# Designing an antibody Fv against a B9 domain

The target was the C2 B9-type domain of Xenopus laevis B9 domain-containing protein 1: FLLNVSGQIESAEFPEFDDLYCKYSFVYGHDWAPTSGIEEGISQITSKSQGGKQTLVWNFPVEITFKSTNPYGWPQIVISVYGPDVFGNDVVRGYGAVHLPFTPGRHTRTIPMFVPESS

The starting Fv was: VH: EVQLVESGGGLVQPGGSLRLSCAASGFTFISRKSNWVRQAPGKGLEWVGQINRINDEDTTHYAESVKGRFTISRDDSKNSLYLQMNSLKTEDTAVYYCARNLLYFGELQLYWGQGTTVTVSS VL: DIVMTQTPLSLSVTPGQPASISCKSSQSLEYEYGNNYLNWVLQKPGQSPQRLIYEISNRASGVPDRFSGSGSGTDFTLKISRVEAEDVGVYYCMQTLEYLTFGQGTKLEIK

Numbering is sequential along each chain. Binder residues are labelled heavy or light; all others are the target's.

The site spanned strands and loops. The heavy chain met the acidic D19 and D90 and the nonpolar surfaces of Y21, I42, I45 and P84. The light chain lay along much of D85 to R93, and both chains hydrogen-bonded to N89. Nothing was measured in a laboratory: structures and outcomes alike were computed.

Candidate 1. Heavy I30→Y, in CDR-H1, was predicted to bind about as well as the start. The isoleucine had rested against I45, but the tyrosine variant could not be placed reliably, so its contacts offered no explanation. The start remained the running best.

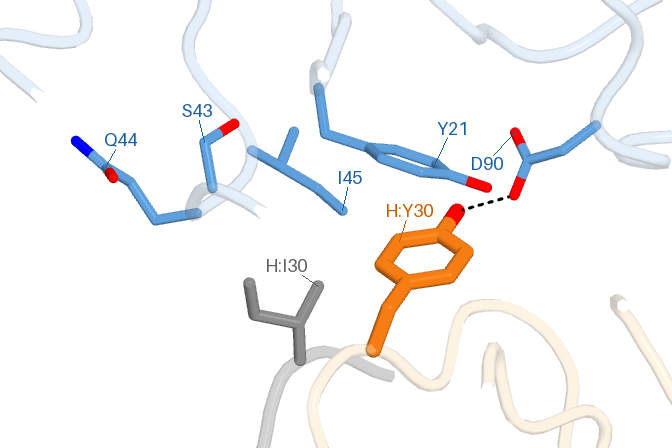
Heavy I30→Y near target Y21, Q44 and I45, with the old side chain gray, the new one orange and target residues blue. Dashes in these pictures mark polar contacts in a single prediction; the text goes by what most predictions agree on, which may be fewer bonds.

Candidate 2. Heavy G106→L, in CDR-H3, was computed to be favorable. Glycine had only grazed K23 and I42. Leucine lay against E40, G41 and I42, and its backbone hydrogen-bonded to K23. A side chain here probably covered open surface while steadying a flexible backbone. This became the running best.

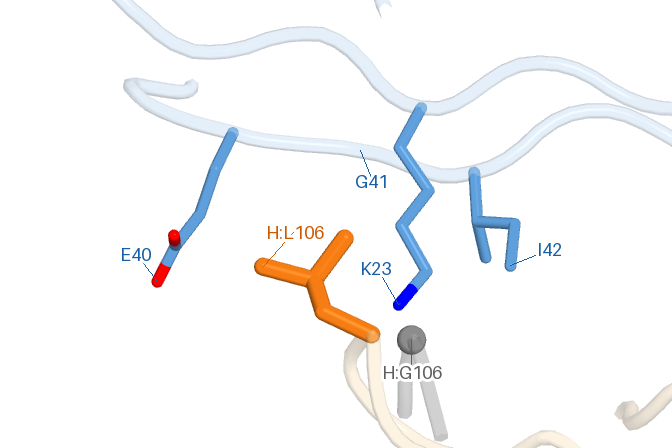
Heavy G106→L with target K23, E40, G41 and I42.

Candidate 3. Heavy N55→S + heavy D56→Y + light Y33→M + light E98→W gave a poorer predicted binder and was dropped. In CDR-H2, serine added a hydrogen bond to D19, and tyrosine reached S47 and the K48 backbone. The CDR-L3 tryptophan kept the contact with F87. In CDR-L1, however, methionine gave up the ring's packing against V91 and V92. That loss may have outweighed the new bonds, though no replacement was isolated.

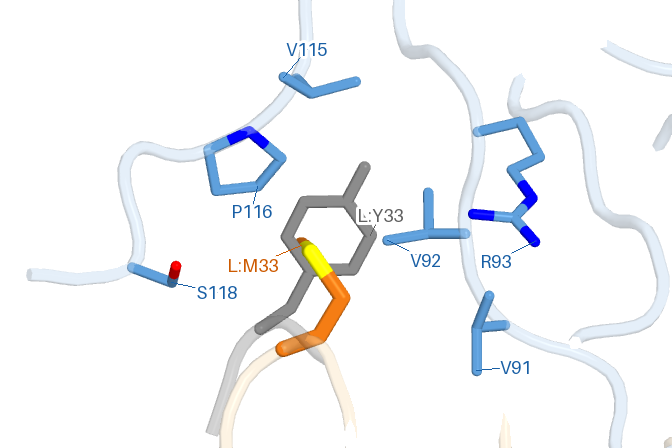
Light Y33→M with target V91, V92, P116 and S118.

Candidate 4. Light L97→G, in CDR-L3, was computed to be roughly neutral and was not kept. Packing against F87 disappeared, but the backbone hydrogen bond to N89 survived. The side chain therefore seemed dispensable, as can happen when a residue works through its main chain.

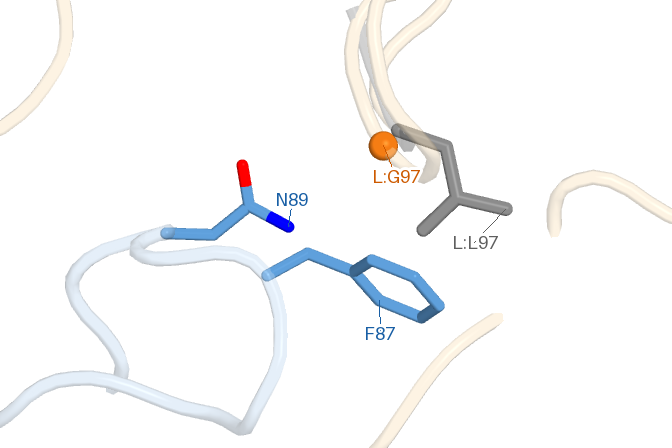
Light L97→G with target F87 and N89.

Candidate 5. Heavy D56→N + heavy F105→G + heavy L106→V + light Y33→D was predicted to bind far worse and was discarded. No dependable structure emerged, leaving the cause uncertain. Of the four original residues, only heavy L106 and light Y33 had made firm contacts, so shortening the first and placing a charge beside V91 and V92 were plausible suspects.

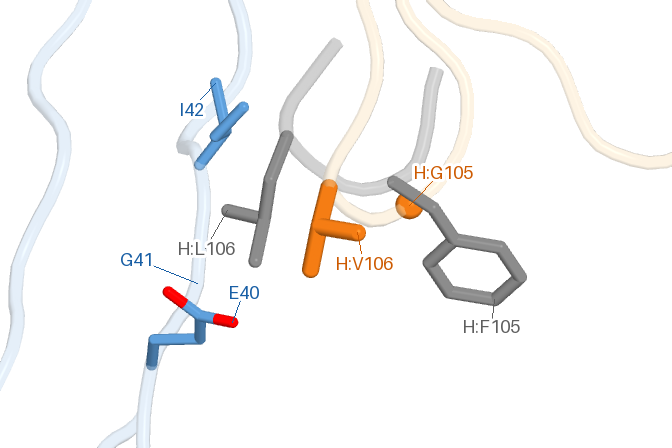
Heavy L106→V and heavy F105→G near target E40, G41 and I42, with the old binder laid onto the new pose.

Candidate 6. Heavy I54→K + heavy L103→Y + light Y31→N + light L97→G was expected to be a stronger binder. In CDR-H3, leucine had touched Y21 and I42, whereas the larger tyrosine met K23, I42 and Y82. The CDR-L1 asparagine lost V86 but hydrogen-bonded to D85. The CDR-H2 lysine left P84, and the glycine only brushed F87 and N89. Because the whole binder also shifted, no single replacement could take the credit. All four were carried forward.

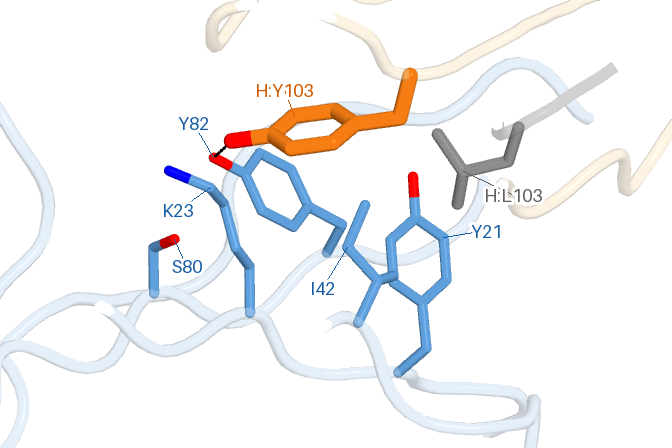
Heavy L103→Y with target Y21, K23, I42 and Y82.

Candidate 7. Heavy D56→H, in CDR-H2, was probably a poorer predicted binder and was set aside. Aspartate had hardly reached I45 and S47. Histidine touched T46 and hydrogen-bonded to target Q50 and the I45 backbone. These gains did not explain the result, a reminder that extra contacts need not improve a design.

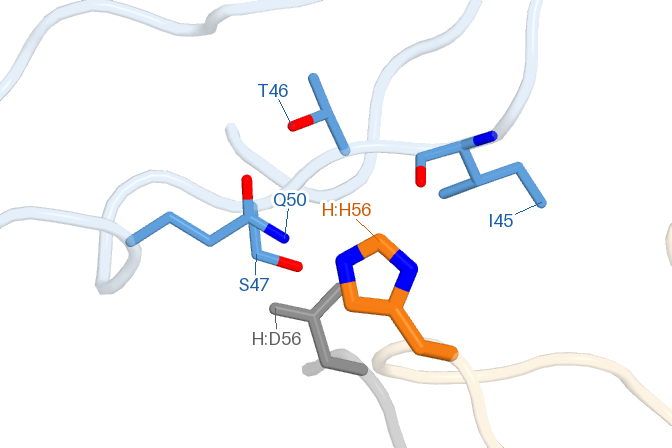
Heavy D56→H with target I45, T46, S47 and Q50.

Candidate 8. Heavy N55→Y + light N31→K was predicted to bind better. The CDR-H2 asparagine had by now only skimmed D19; tyrosine made a backbone hydrogen bond to it and lay across T46 and S47. The light-chain lysine lost the contacts with D85 and F87, and the binder shifted again. The ring's broader coverage was a plausible source of the gain, but it was not tested alone. Both replacements entered the running best.

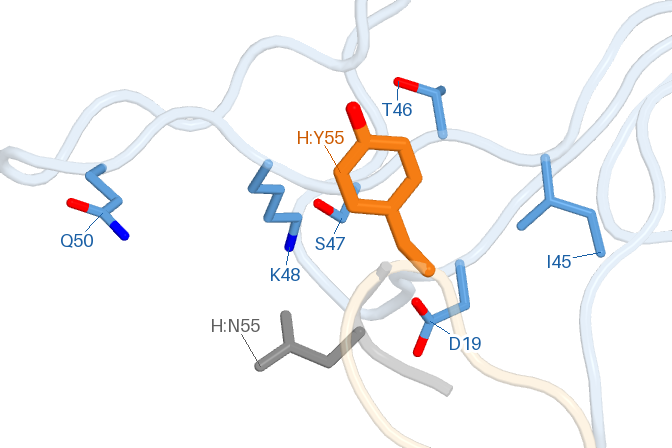
Heavy N55→Y with target D19, T46, S47 and Q50.

Candidate 9. Heavy F105→G, in CDR-H3, was computed to be favorable and was kept. Neither residue did more than graze E40 and I42, so local contacts did not account for it. Elsewhere, heavy Q50 gained a hydrogen bond to the F87 backbone. Removing a bulky, mostly idle ring may have let the loop settle more comfortably.

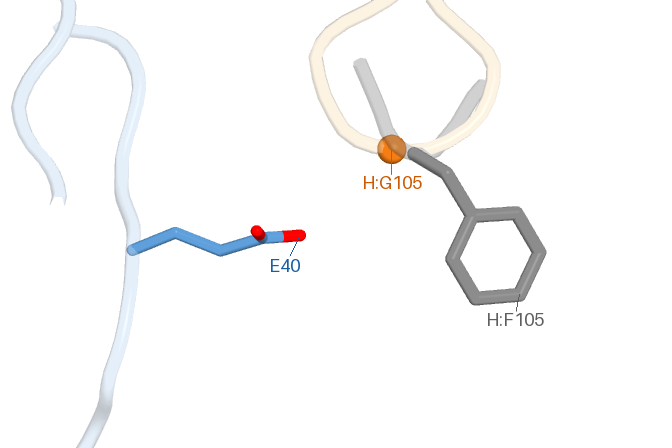
Heavy F105→G with target E40.

Candidate 10. Heavy Y103→A was expected to be a far weaker binder and was rejected. Tyrosine had hydrogen-bonded to Y21 and packed against Y21, K23 and I42, while alanine made no lasting contact. This patch apparently needed a side chain long enough to reach the target's ring and neighboring aliphatic carbons.

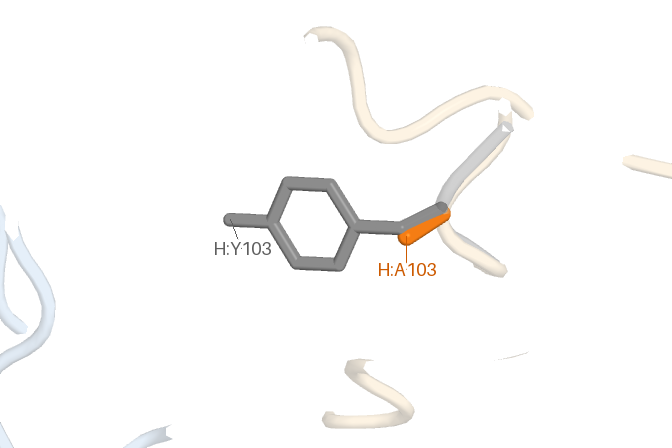
Heavy Y103→A, with the old binder laid onto the new pose.

Candidate 11. Heavy L106→V was computed to be unfavorable, so leucine stayed. Valine kept the backbone hydrogen bond to K23 and touched E40, G41 and I42, but no longer packed against K23. Heavy R32 also lost contacts with D19, Y21 and P84. Shorter and branched closer to the backbone, valine may have seated the heavy chain less well.

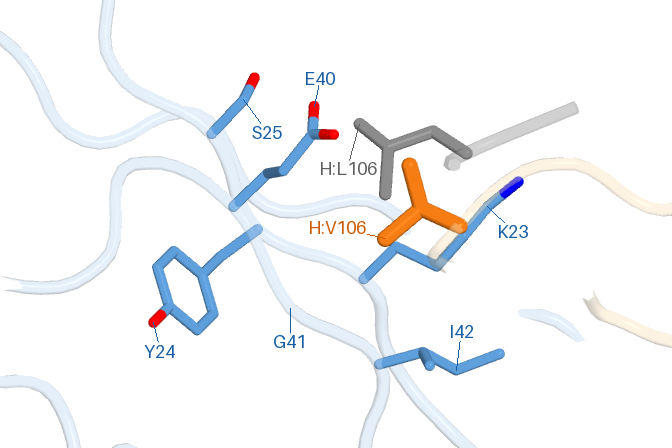
Heavy L106→V with target K23, E40, G41 and I42.

Candidate 12. Heavy Y55→N + heavy Y103→F + heavy L106→V + light G97→L made a far poorer predicted binder and was dropped. Asparagine held D19 and S47 but lost I45, T46 and target Q50. Phenylalanine, lacking the hydroxyl, lost the hydrogen bond to Y21, and neither it nor valine packed against K23. The light-chain leucine simply kept the backbone bond to N89. Valine alone had already been unfavorable, and the lost tyrosines probably added to the cost.

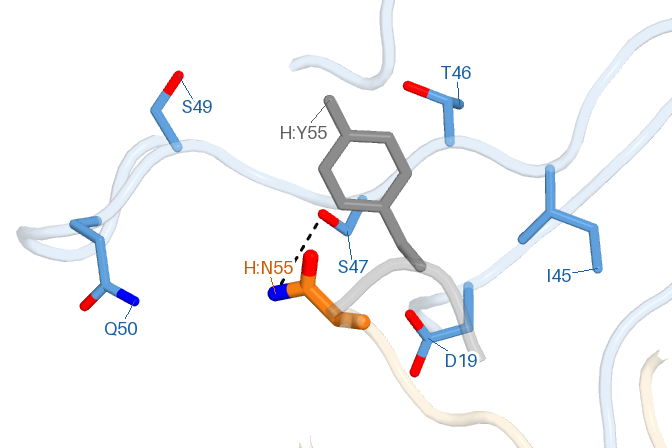
Heavy Y55→N with target D19, I45, T46, S47 and Q50.

Candidate 13. Light Y33→E was predicted to bind slightly worse, and tyrosine was retained. Glutamate still lay against V91 and V92 but did not reach V115 and P116. Its methylene groups seemed to replace part of the ring's surface, although a carboxylate is a poorer match for such nonpolar neighbors.

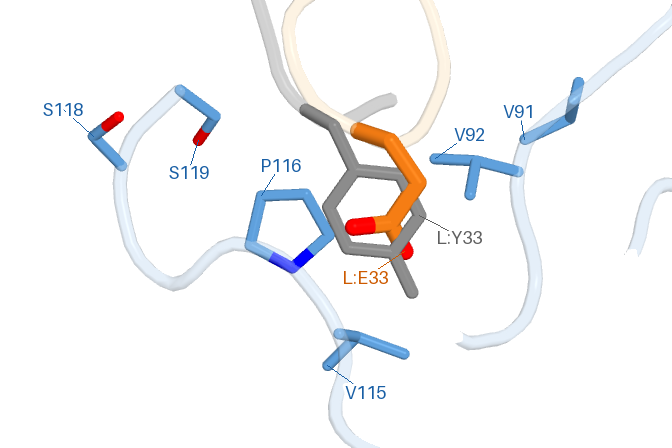
Light Y33→E with target V91, V92, V115 and P116.

Candidate 14. Heavy K33→S + heavy R53→V was expected to be a weaker binder and was not adopted. In CDR-H1, lysine had hydrogen-bonded to N89, whereas serine only brushed G88. In CDR-H2, valine touched I45 just as arginine had. The contacts thus pointed to the missing lysine as the likelier cause.

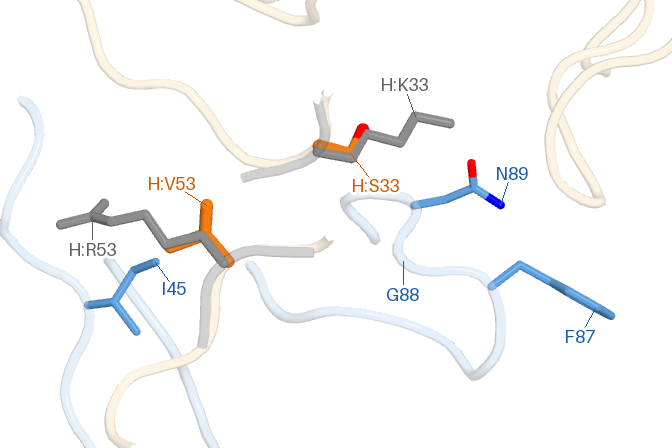
Heavy K33→S and heavy R53→V with target I45, F87, G88 and N89.

Candidate 15. Heavy K33→S alone was computed to be strongly unfavorable, leaving the running best unchanged. Serine was apparently too short to reach N89, and heavy Q50 again lost its bond to the F87 backbone. The milder result of candidate 14 suggested that heavy R53→V had offset some of the damage, though the contacts did not clearly show how.

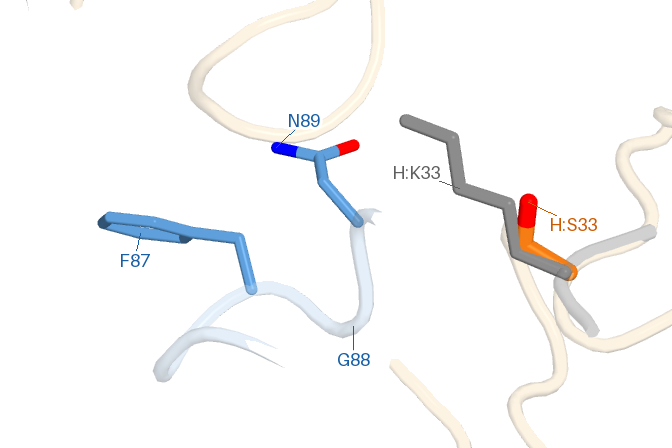
Heavy K33→S with target F87, G88 and N89.

The overall best was candidate 9, predicted to bind far better than the start: VH: EVQLVESGGGLVQPGGSLRLSCAASGFTFISRKSNWVRQAPGKGLEWVGQINRKYDEDTTHYAESVKGRFTISRDDSKNSLYLQMNSLKTEDTAVYYCARNLYYGLELQLYWGQGTTVTVSS VL: DIVMTQTPLSLSVTPGQPASISCKSSQSLEKEYGNNYLNWVLQKPGQSPQRLIYEISNRASGVPDRFSGSGSGTDFTLKISRVEAEDVGVYYCMQTGEYLTFGQGTKLEIK

It carried heavy I54→K + heavy N55→Y + heavy L103→Y + heavy F105→G + heavy G106→L + light Y31→K + light L97→G, and its interface was modelled with confidence.

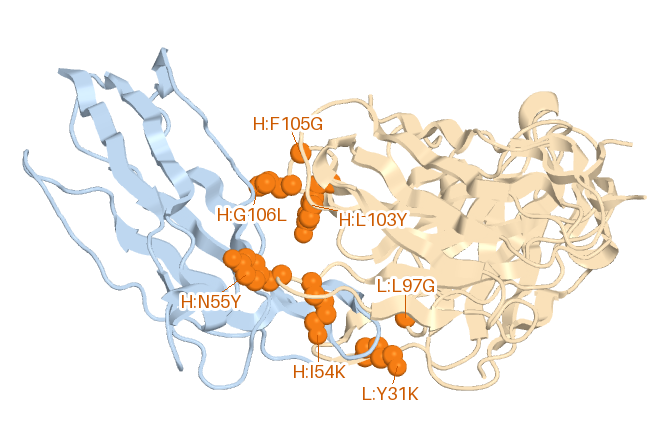
The final complex, with the target pale blue, the binder pale orange and side chains that differ from the start as orange spheres.

Against this target, the predictions most clearly favored a long hydrogen-bond donor at heavy K33 for N89, a tyrosine at heavy 103 for Y21, K23 and I42, and a leucine at heavy 106 for K23, E40 and I42. Glycine was preferred to phenylalanine at heavy 105. Tyrosine was mildly favored over glutamate at light 33, against the valine-rich patch, and also appeared to suit heavy 55, though only combinations tested it there. Heavy R32 and light E32 formed salt bridges with D90 and R93, respectively, but were never varied, while light 97 seemed to need only its backbone. The predictions argued against shortening heavy K33, heavy Y103 or heavy L106 and, less firmly, against histidine at heavy 56, despite its added contacts.